The target was PaaE, a subunit of the bacterial ring-1,2-phenylacetyl-CoA epoxidase: MLKNATLVVTLDGQMTTIDWKADELLLDALQAAGLNPPYSCRSGSCGACICTVESGDVEMRHNEVLDETDLAAGLVLACQSVARSSQVTVIF

The starting binder was an antibody Fv: VH: QVQLQQPGAELVKPGASVKLSCKASGYTFTSYEMHWVKQRPGRGLEWIGRIIPSIEYIAYNEKFKSKATLTVDKPSSTAYMALSSLTSADSAVYYCARWDDRDGSTFQYWGQGTTLTVSS VL: QAVVTQESALTTSPGETVTLTCRSSTGAITEDQIVNWVQEKPDHLFTGLIGGISNRAPGVPARFSGSLIGDKAALTITGGQTEDEAIYFCALNYKARWVFGGGTKLTVL

The two are predicted to dock like this:
């Protein structure tokens, strides 16, 4: 059974710790916490929501933007990412 | 209040390289993407590429991958585009434009452009 | 490579409504497409007007609106003014990469 994760996010130079619910999209978790992250399409096709995973694991539901080099560098699409570890650190 | 300052003109010889600058002010530089666009008379606009300063993600138009290199200097809030192996086809006006995906998903703010002339 | 097509020139008069269109060579433009409309005035003065399909940038006059008409994106200027004489570019996002149209020269007489 998947449990909530702890998300540490840096956005606009400010670090925030929030609860990331099981199977919740990263973008939705950030917006529910009152943050204003960059995004546009919400479909994984435009690249506005690109961010870096510094630690922890995520899985993307859909990705039309990031290639294997980008993924190896820790880049993910916030609008498509769900947590797959108990703690995740993300930088925008 | 948002401003993107570019030099007005650059004159260079064929075969040389040039590094074009775009100094941002009036906003938090690392919070927004910077894009570069080429304009030649009668040929409209060509998108060159984008850089996200905070994480230094870069994407290029395939046409420009071997021509252009995008960088930033975060402390000076300045974006750069280096153009290599210059030919007369590189003579154009080059713009930086700020992408805003917080207020309407627009290229709202543009520099006034640098006119690059590649001439012997 | 995708091609974005616009009318090369349109003429209107003050107070009239004019619609500029933007077509993708890859197929119909749908609600999921990220579209931008950009205005160029003399001396290389560029500003973004519309993002997404219909999102007006802050400070852009309400006479500018974006929409879909059939399989094209459209920019409508309702009650056009002489200062709206400009070149208008549309741009489409294809997998985080942008393609601009050739631009529409709008003349206001």
């Amino acid at each position: 059974m998947l449990k909530n994760a702890t998300l540490v996010v840096t956005l606009d130079g400010q670090m925030t710790t929030i609860d990331w619910k099981a199977d919740e999209l990263l973008l939705d978790a950030l917006q529910a916490a009152g943050l204003n992250p960059p995004y546009s399409c919400r479909s994984g096709s435009c690249g506005a929501c690109i961010c870096t995973v510094e630690s922890g694991d995520v899985e993307m539901r859909h990705n039309e933007v990031l290639d294997e080099t980008d993924l190896a560098a820790g880049l993910v699409l916030a609008c498509q990412s769900v947590a797959r570890s108990s703690q995740v650190t993300v930088i925008f | 209040q948002v401003q993107l300052q570019q030099p007005g003109a650059e004159l260079v010889k064929p075969g040389a390289s040039v590094k074009l600058s775009c100094k941002a002010s009036g906003y938090t530089f690392t919070s927004y993407e910077m894009h570069w666009v080429k304009q030649r008379p009668g040929r409209g606009l060509e998108w060159i590429g984008r850089i996200i300063p905070s994480i230094e993600y870069i994407a290029y138009n395939e046409k420009f991958k071997s021509k252009a290199t995008l960088t930033v200097d975060k402390p000076s809030s300045t974006a750069y585009m280096a153009l290599s192996s210059l030919t007369s086809a590189d003579s154009a006006v080059y713009y930086c434009a700020r992408w805003d995906d917080r207020d309407g998903s627009t290229f709202q703010y543009w520099g006034q452009g640098t006119t690059l002339t590649v001439s012997s | 490579q995708a091609v974005v097509t616009q009318e090369s020139a349109l003429t209107t008069s003050p107070g009239e409504t004019v619609t500029l269109t933007c077509r993708s060579s890859t197929g119909a433009i749908t609600e999921d497409q990220i579209v931008n409309w950009v205005q160029e005035k003399p001396d290389h003065l560029f500003t973004g007007l519309i993002g997404g399909i219909s999102n007006r940038a802050p400070g852009v006059p309400a006479r500018f609106s974006g929409s879909l008409i059939g399989d094209k994106a459209a920019l409508t200027i309702t009650g056009g003014q002489t200062e709206d004489e400009a070149i208008y570019f549309c741009a489409l996002n294809y997998k985080a990469r942008w393609v601009f149209g050739g631009g529409t020269k709008l003349t206001v007489l």

The site centred on the target's loop from Asn36 to Ala48, flanked by Asp12 and a largely hydrophobic patch of Ile50, Cys51, Val65, Leu66 and Leu75. Binder residues are marked heavy or light, and unmarked ones are the target's; numbering is sequential along each chain. The structures and the effect of every change came from computational prediction, not measurement.

## Mutant 1

Heavy I55T, light N93S and light K95Q replaced residues resting, respectively, on the Ile50, Cys51 and Ile91 group, on Cys46 and on Glu64. The modelled interface deteriorated sharply, leaving no reliable pose. A polar threonine may have suited the hydrophobic strands poorly, but its effect was not isolated.

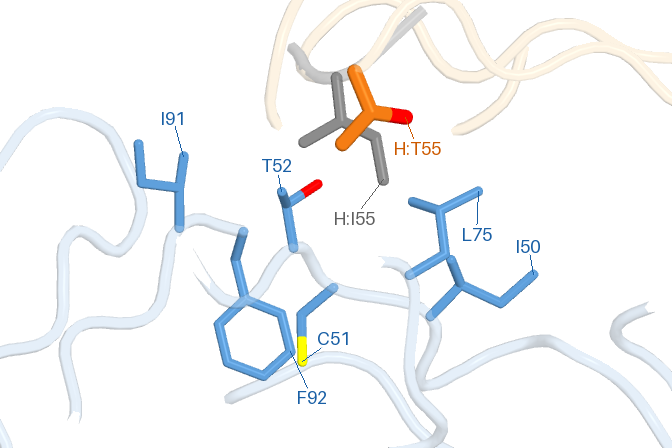
Heavy I55T overlaid on the earlier pose, with the old side chain gray, the new one orange and target residues, including Ile50, Cys51 and Ile91, blue. These views use one predicted model apiece and draw its polar contacts as dashes; only those that persist from model to model count as bonds in the text.

## Mutant 2

Heavy Y57D altered a contact with Ile50 and Leu75, heavy D101S one with Pro38 and Ala48, and light I34G one with Ser40 and Cys41. The result was a large deterioration. The Fv could not be placed with confidence, plausibly because so much packing surface disappeared at once.

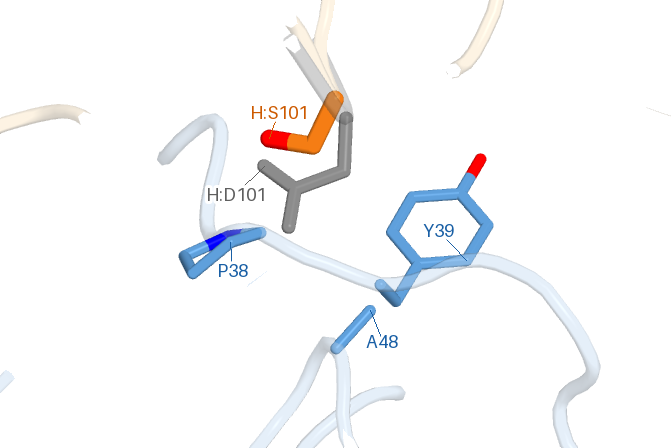
Heavy D101S overlaid on the earlier pose, beside Pro38, Tyr39 and Ala48.

## Mutant 3

Heavy D101N stood alone, at an aspartate lying against Pro38 and Ala48. The modelled interface improved, and this became the baseline. The asparagine kept Pro38 and hydrogen-bonded to the Ala48 backbone, while its main chain paired with that of Tyr39. Heavy Arg50 also gained a bond to the Cys46 backbone. An amide can donate hydrogen bonds where a carboxylate cannot, which probably suited this uncharged loop.

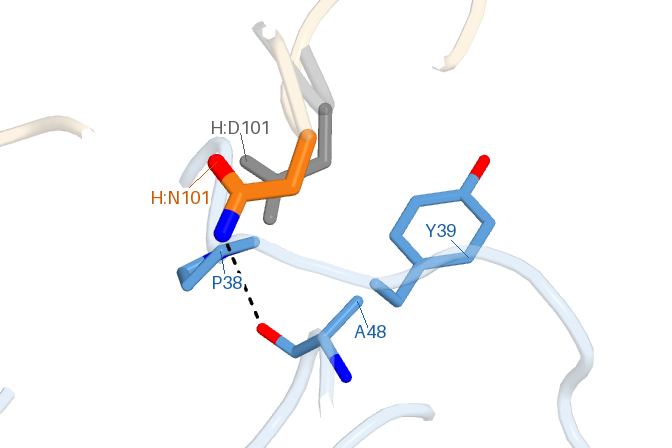
Heavy D101N with Pro38, Tyr39 and Ala48.

## Mutant 4

Heavy Y57K replaced the ring on Ile50 and Leu75, light D32S a residue grazing Cys41 and Ser45, and light I34T the contact with Ser40 and Cys41. The modelled interface deteriorated. The lysine kept Ile50 and formed a salt bridge with Asp70, and both light residues made hydrogen bonds to target serines, but heavy Ile55 lost Ile50 and Cys51. Polar gains apparently did not repay the lost packing.

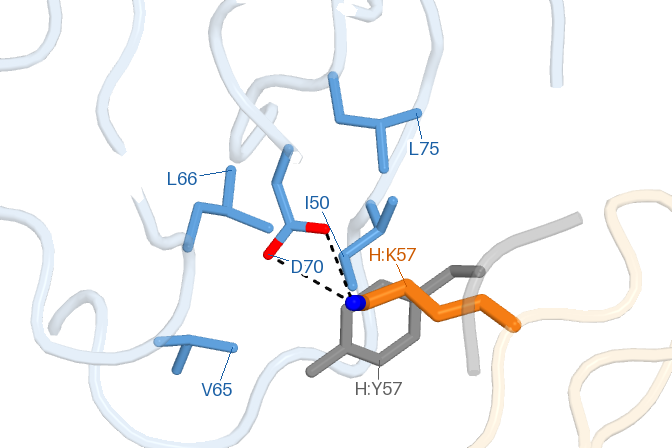
Heavy Y57K with Ile50, Asp70 and Leu75.

## Mutant 5

Heavy R50N, I52D and N101W changed the partners of, in turn, the Cys46 backbone, Ile50, and the Pro38, Tyr39 and Ala48 cluster. Deterioration was severe, and no trustworthy pose emerged. A shortened donor, a charge beside Ile50 or a bulky indole against the loop could each have contributed.

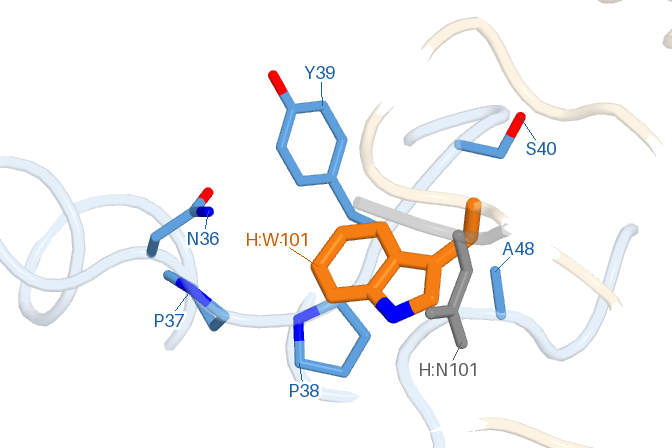
Heavy N101W overlaid on the earlier pose, near Pro38, Tyr39 and Ala48.

## Mutant 6

Heavy Y57F took the hydroxyl from the ring on Ile50 and Leu75, while heavy R102F replaced an arginine engaging Asp12, Asn36 and Pro38. The modelled interface deteriorated greatly. Heavy Phe57 lay on Ile50 and Leu66, and heavy Phe102 on Asn36 and Pro37. Losing the Asp12 salt bridge and the Asn36 backbone bond seemed the likelier cause, though the hydroxyl may also have mattered.

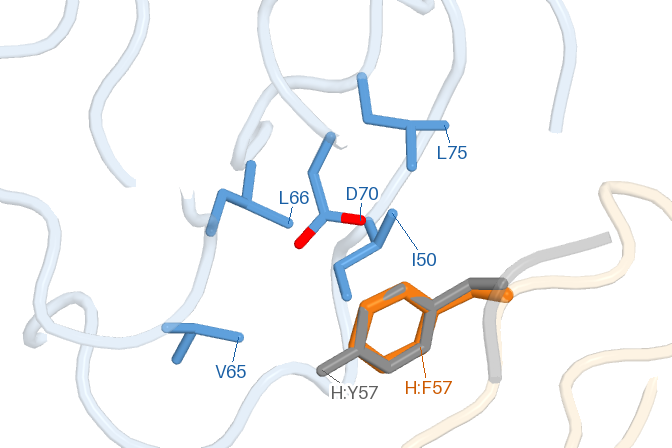
Heavy Y57F with Ile50, Leu66 and Leu75.

## Mutant 7

Heavy I52K and light I34T exchanged two isoleucines, the first against Ile50 and the second against Ser40 and Cys41. The modelled interface held about level, and the baseline stayed. Both new residues only skimmed the target, suggesting that neither isoleucine was indispensable.

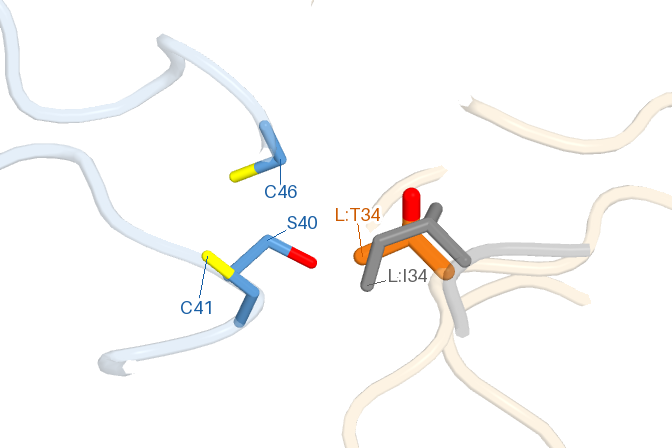
Light I34T with Ser40, Cys41 and Cys46.

## Mutant 8

Heavy I55V trimmed a side chain touching Ile50 and Cys51, and light I34V one touching Ser40 and Cys41. Together they improved the modelled interface, and both entered the baseline. Heavy Val55 met Cys51 and Leu75, light Val34 met Cys41 and Cys46, and heavy Tyr57 gained Val65. Smaller but still hydrophobic side chains may have let the surfaces settle together.

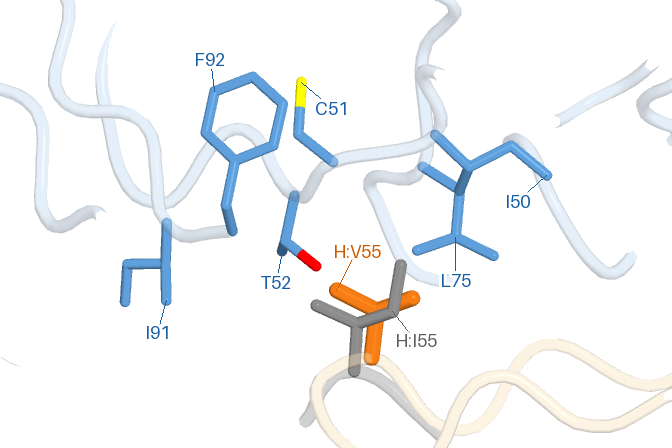
Heavy I55V with Ile50, Cys51 and Leu75.

## Mutant 9

Heavy N101V, at Pro38 and Tyr39, came with light N93E, at Cys46, and light K95S, at the Ser45 backbone. A large deterioration followed. The new residues still reached the loop, but the Tyr39 backbone bond went, as did the bonds from heavy Arg50 to Cys46 and heavy Ser105 to Ser40. That thinned network was the likely cost.

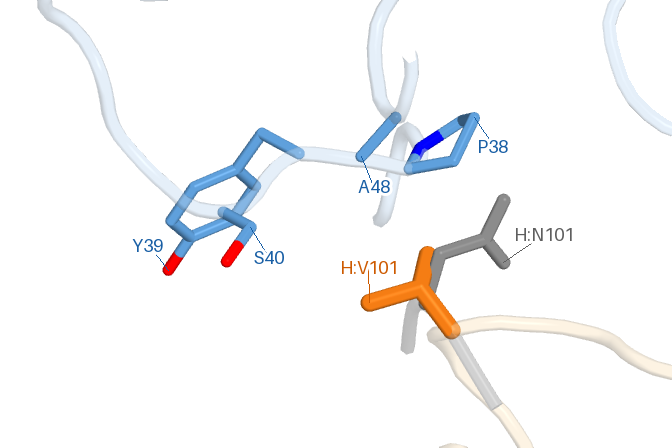
Heavy N101V with Pro38, Tyr39, Ser40 and Ala48.

## Mutant 10

Light A96M enlarged an alanine that touched Val65 and bonded backbone to backbone with Ser45. On its own it made the modelled interface deteriorate steeply. The methionine kept those contacts and added Cys46 and Gly47, but heavy Tyr57 lost Val65 and Leu66, and light Lys95 lost its Ser45 bond. The longer side chain probably acted as a wedge.

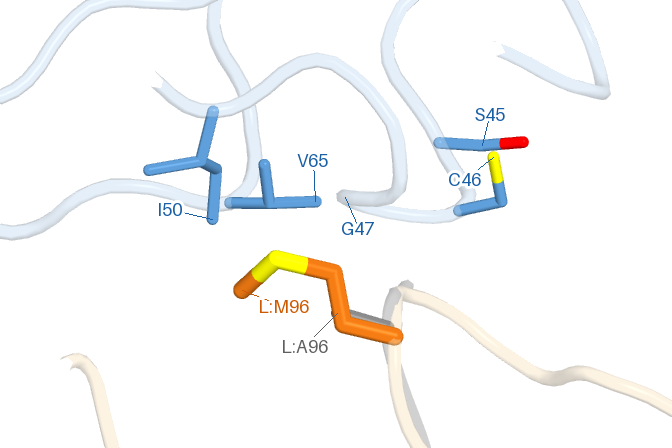
Light A96M with Ser45, Cys46, Gly47 and Val65.

## Mutant 11

Heavy S31R replaced a serine bonded to Asp12, heavy Q108D a residue without lasting target contact, and light D32G one brushing Cys41 and Ser43. The modelled interface improved, and all three were carried forward. None made a firm contact, although heavy Asn101 gained packing on Ala48 and heavy Arg102 on Pro37, while heavy Val55 lost Leu75. The contacts did not clearly explain the gain.

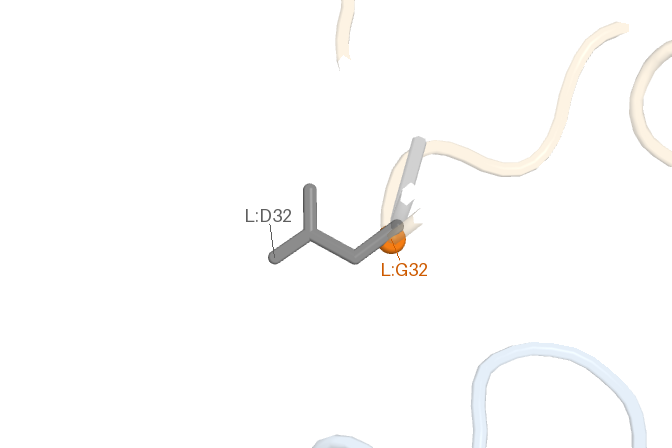
Light D32G, with no target residue near enough to draw.

## Mutant 12

Light G32L and Y94F changed residues in glancing contact, the first with Cys41 and Ser43, the second with Ser45. The modelled interface was essentially unchanged, so neither was kept. Both still hardly met the target, as expected of a tolerant rim.

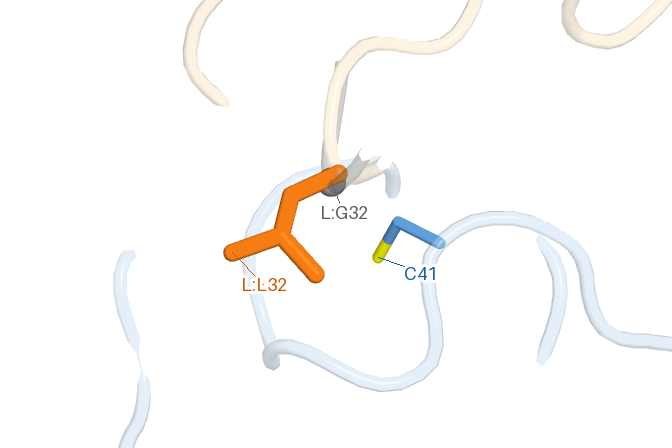
Light G32L beside Cys41.

## Mutant 13

Heavy R31V replaced an arginine only just reaching Asp12, and light A96E the alanine at Ser45 and Val65. The modelled interface deteriorated badly. The valine found Pro38, but the glutamate held Val65 without the Ser45 bond, and heavy Ser105 lost Ser40. As with methionine, crowding at light position 96 was a reasonable suspect.

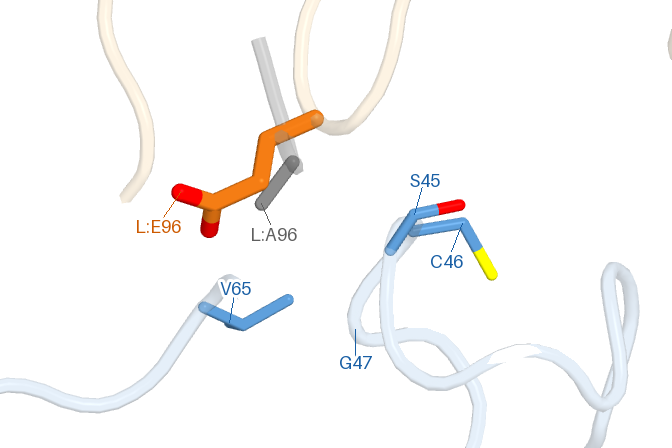
Light A96E with Ser45, Cys46, Gly47 and Val65.

## Mutant 14

Heavy R50H and light K95R altered residues bonded to the Cys46 and Ser45 backbones, respectively, and heavy Y57D removed a ring now spanning Ile50, Val65, Leu66, Asp70 and Leu75. The deterioration was large, with no dependable pose. An aspartate facing hydrophobic residues and Asp70 was probably unfavorable, and histidine may have lacked arginine's reach.

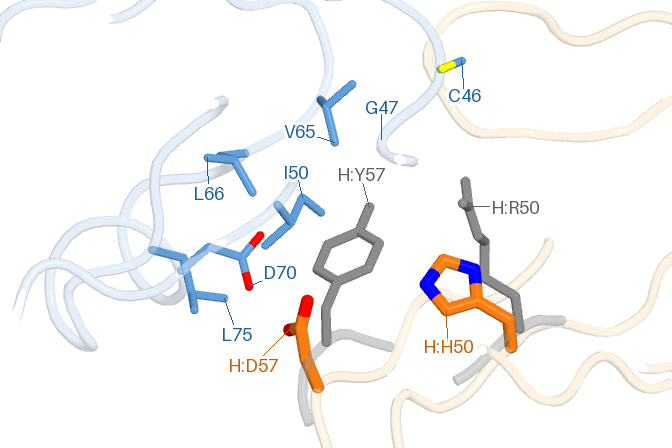
Heavy Y57D and R50H overlaid on the earlier pose, near Cys46, Ile50, Asp70 and Leu75.

## Mutant 15

Heavy R31N, heavy S54N and light G32A changed residues with only faint contacts: to Asp12, to Phe92, and to Cys41 and Ser43. The modelled interface deteriorated. Heavy Asn31 bonded to Asp12 and heavy Asn54 to the Phe92 backbone, while heavy Arg102 lost Pro37. With hydrogen bonds gained, the contacts offered little explanation.

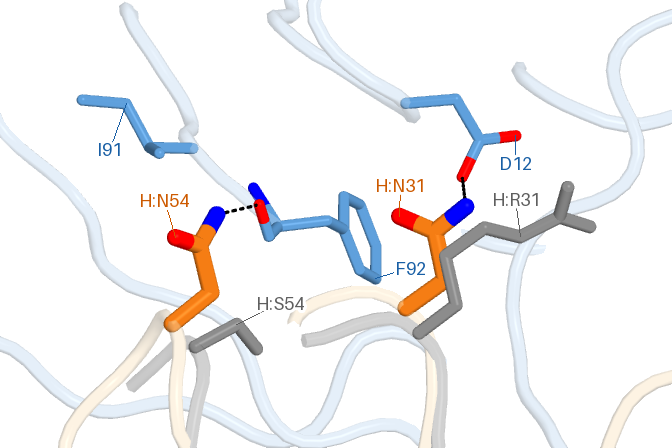
Heavy S54N and R31N with Asp12, Ile91 and Phe92.

## Mutant 16

Heavy Y57W enlarged the ring on the hydrophobic patch, and heavy N101D restored aspartate at Pro38, Tyr39 and Ala48. The modelled interface deteriorated heavily. Both kept their partners, the tryptophan now bonding to Asp70, but heavy Val55 lost Cys51, heavy Arg102 lost Pro37 and light Val34 lost Cys46. Mutant 3 pointed to the returning charge as one cause; the indole may also have displaced its neighbours.

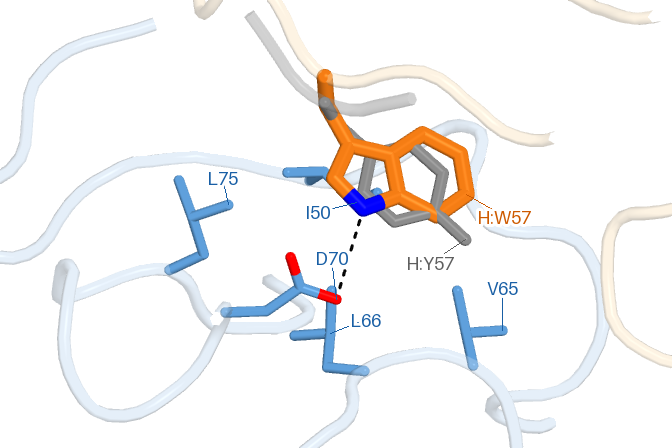
Heavy Y57W with Ile50, Val65, Leu66, Asp70 and Leu75.

## Mutant 17

Heavy Y57N replaced that same ring, and light G32D put aspartate back at the edge of Cys41 and Ser43. A pronounced deterioration resulted. The asparagine bonded to Asp70 and kept Leu75 but gave up Ile50, Val65 and Leu66, and heavy Arg50 lost its Cys46 bond. The aspartate stayed peripheral, so uncovering the patch seemed the likelier reason.

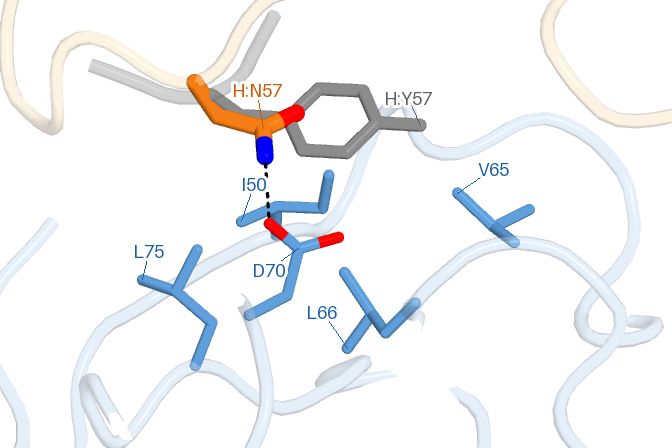
Heavy Y57N with Ile50, Val65, Leu66, Asp70 and Leu75.

## Mutant 18

Heavy E33I changed a glutamate grazing Gly47 and Ala48, and heavy R50N the arginine bonded to Cys46. The modelled interface deteriorated by a wide margin. Neither new residue held a stable contact, and heavy Tyr57 lost Val65. Asparagine was presumably too short to reach the loop, though the glutamate's role remained unresolved.

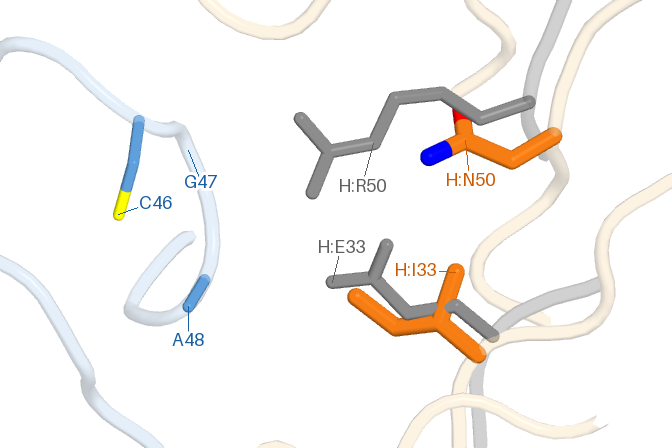
Heavy R50N and E33I with Cys46, Gly47 and Ala48.

## The resulting design and the target's preferences

Mutant 11 was the best design, its modelled interface confidently placed and greatly improved over the start. It carried heavy S31R, I55V, D101N and Q108D with light D32G and I34V: VH: QVQLQQPGAELVKPGASVKLSCKASGYTFTRYEMHWVKQRPGRGLEWIGRIIPSVEYIAYNEKFKSKATLTVDKPSSTAYMALSSLTSADSAVYYCARWDNRDGSTFDYWGQGTTLTVSS VL: QAVVTQESALTTSPGETVTLTCRSSTGAITEGQVVNWVQEKPDHLFTGLIGGISNRAPGVPARFSGSLIGDKAALTITGGQTEDEAIYFCALNYKARWVFGGGTKLTVL

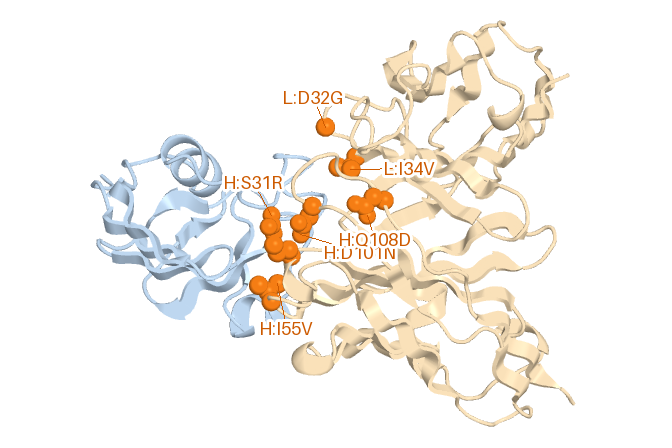
The whole final complex, with the target pale blue, the binder pale orange and side chains that differ from the start as orange spheres.

On the hydrophobic patch, the predictions favored heavy Tyr57, supported by a compact heavy Val55. Every mutant replacing that tyrosine deteriorated, although each also carried other changes. Along the target loop they favored hydrogen-bond donors: neutral heavy Asn101 at Pro38, Tyr39 and Ala48, long heavy Arg50 at the Cys46 backbone, and heavy Arg102 linking Asn36 to Asp12. Heavy Ser105, never varied, held Ser40. On the light chain they favored small hydrophobic residues, with light Val34 by the cysteines and light Ala96 against Ser45 and Val65.

They disfavored bulk at light position 96, an acid at heavy position 101, and trading the tyrosine's packing for polar bonds to Asp70. Heavy position 52 and light positions 32 and 94 looked more forgiving, and extra contacts were no guarantee of better predicted binding, especially when established ones were lost.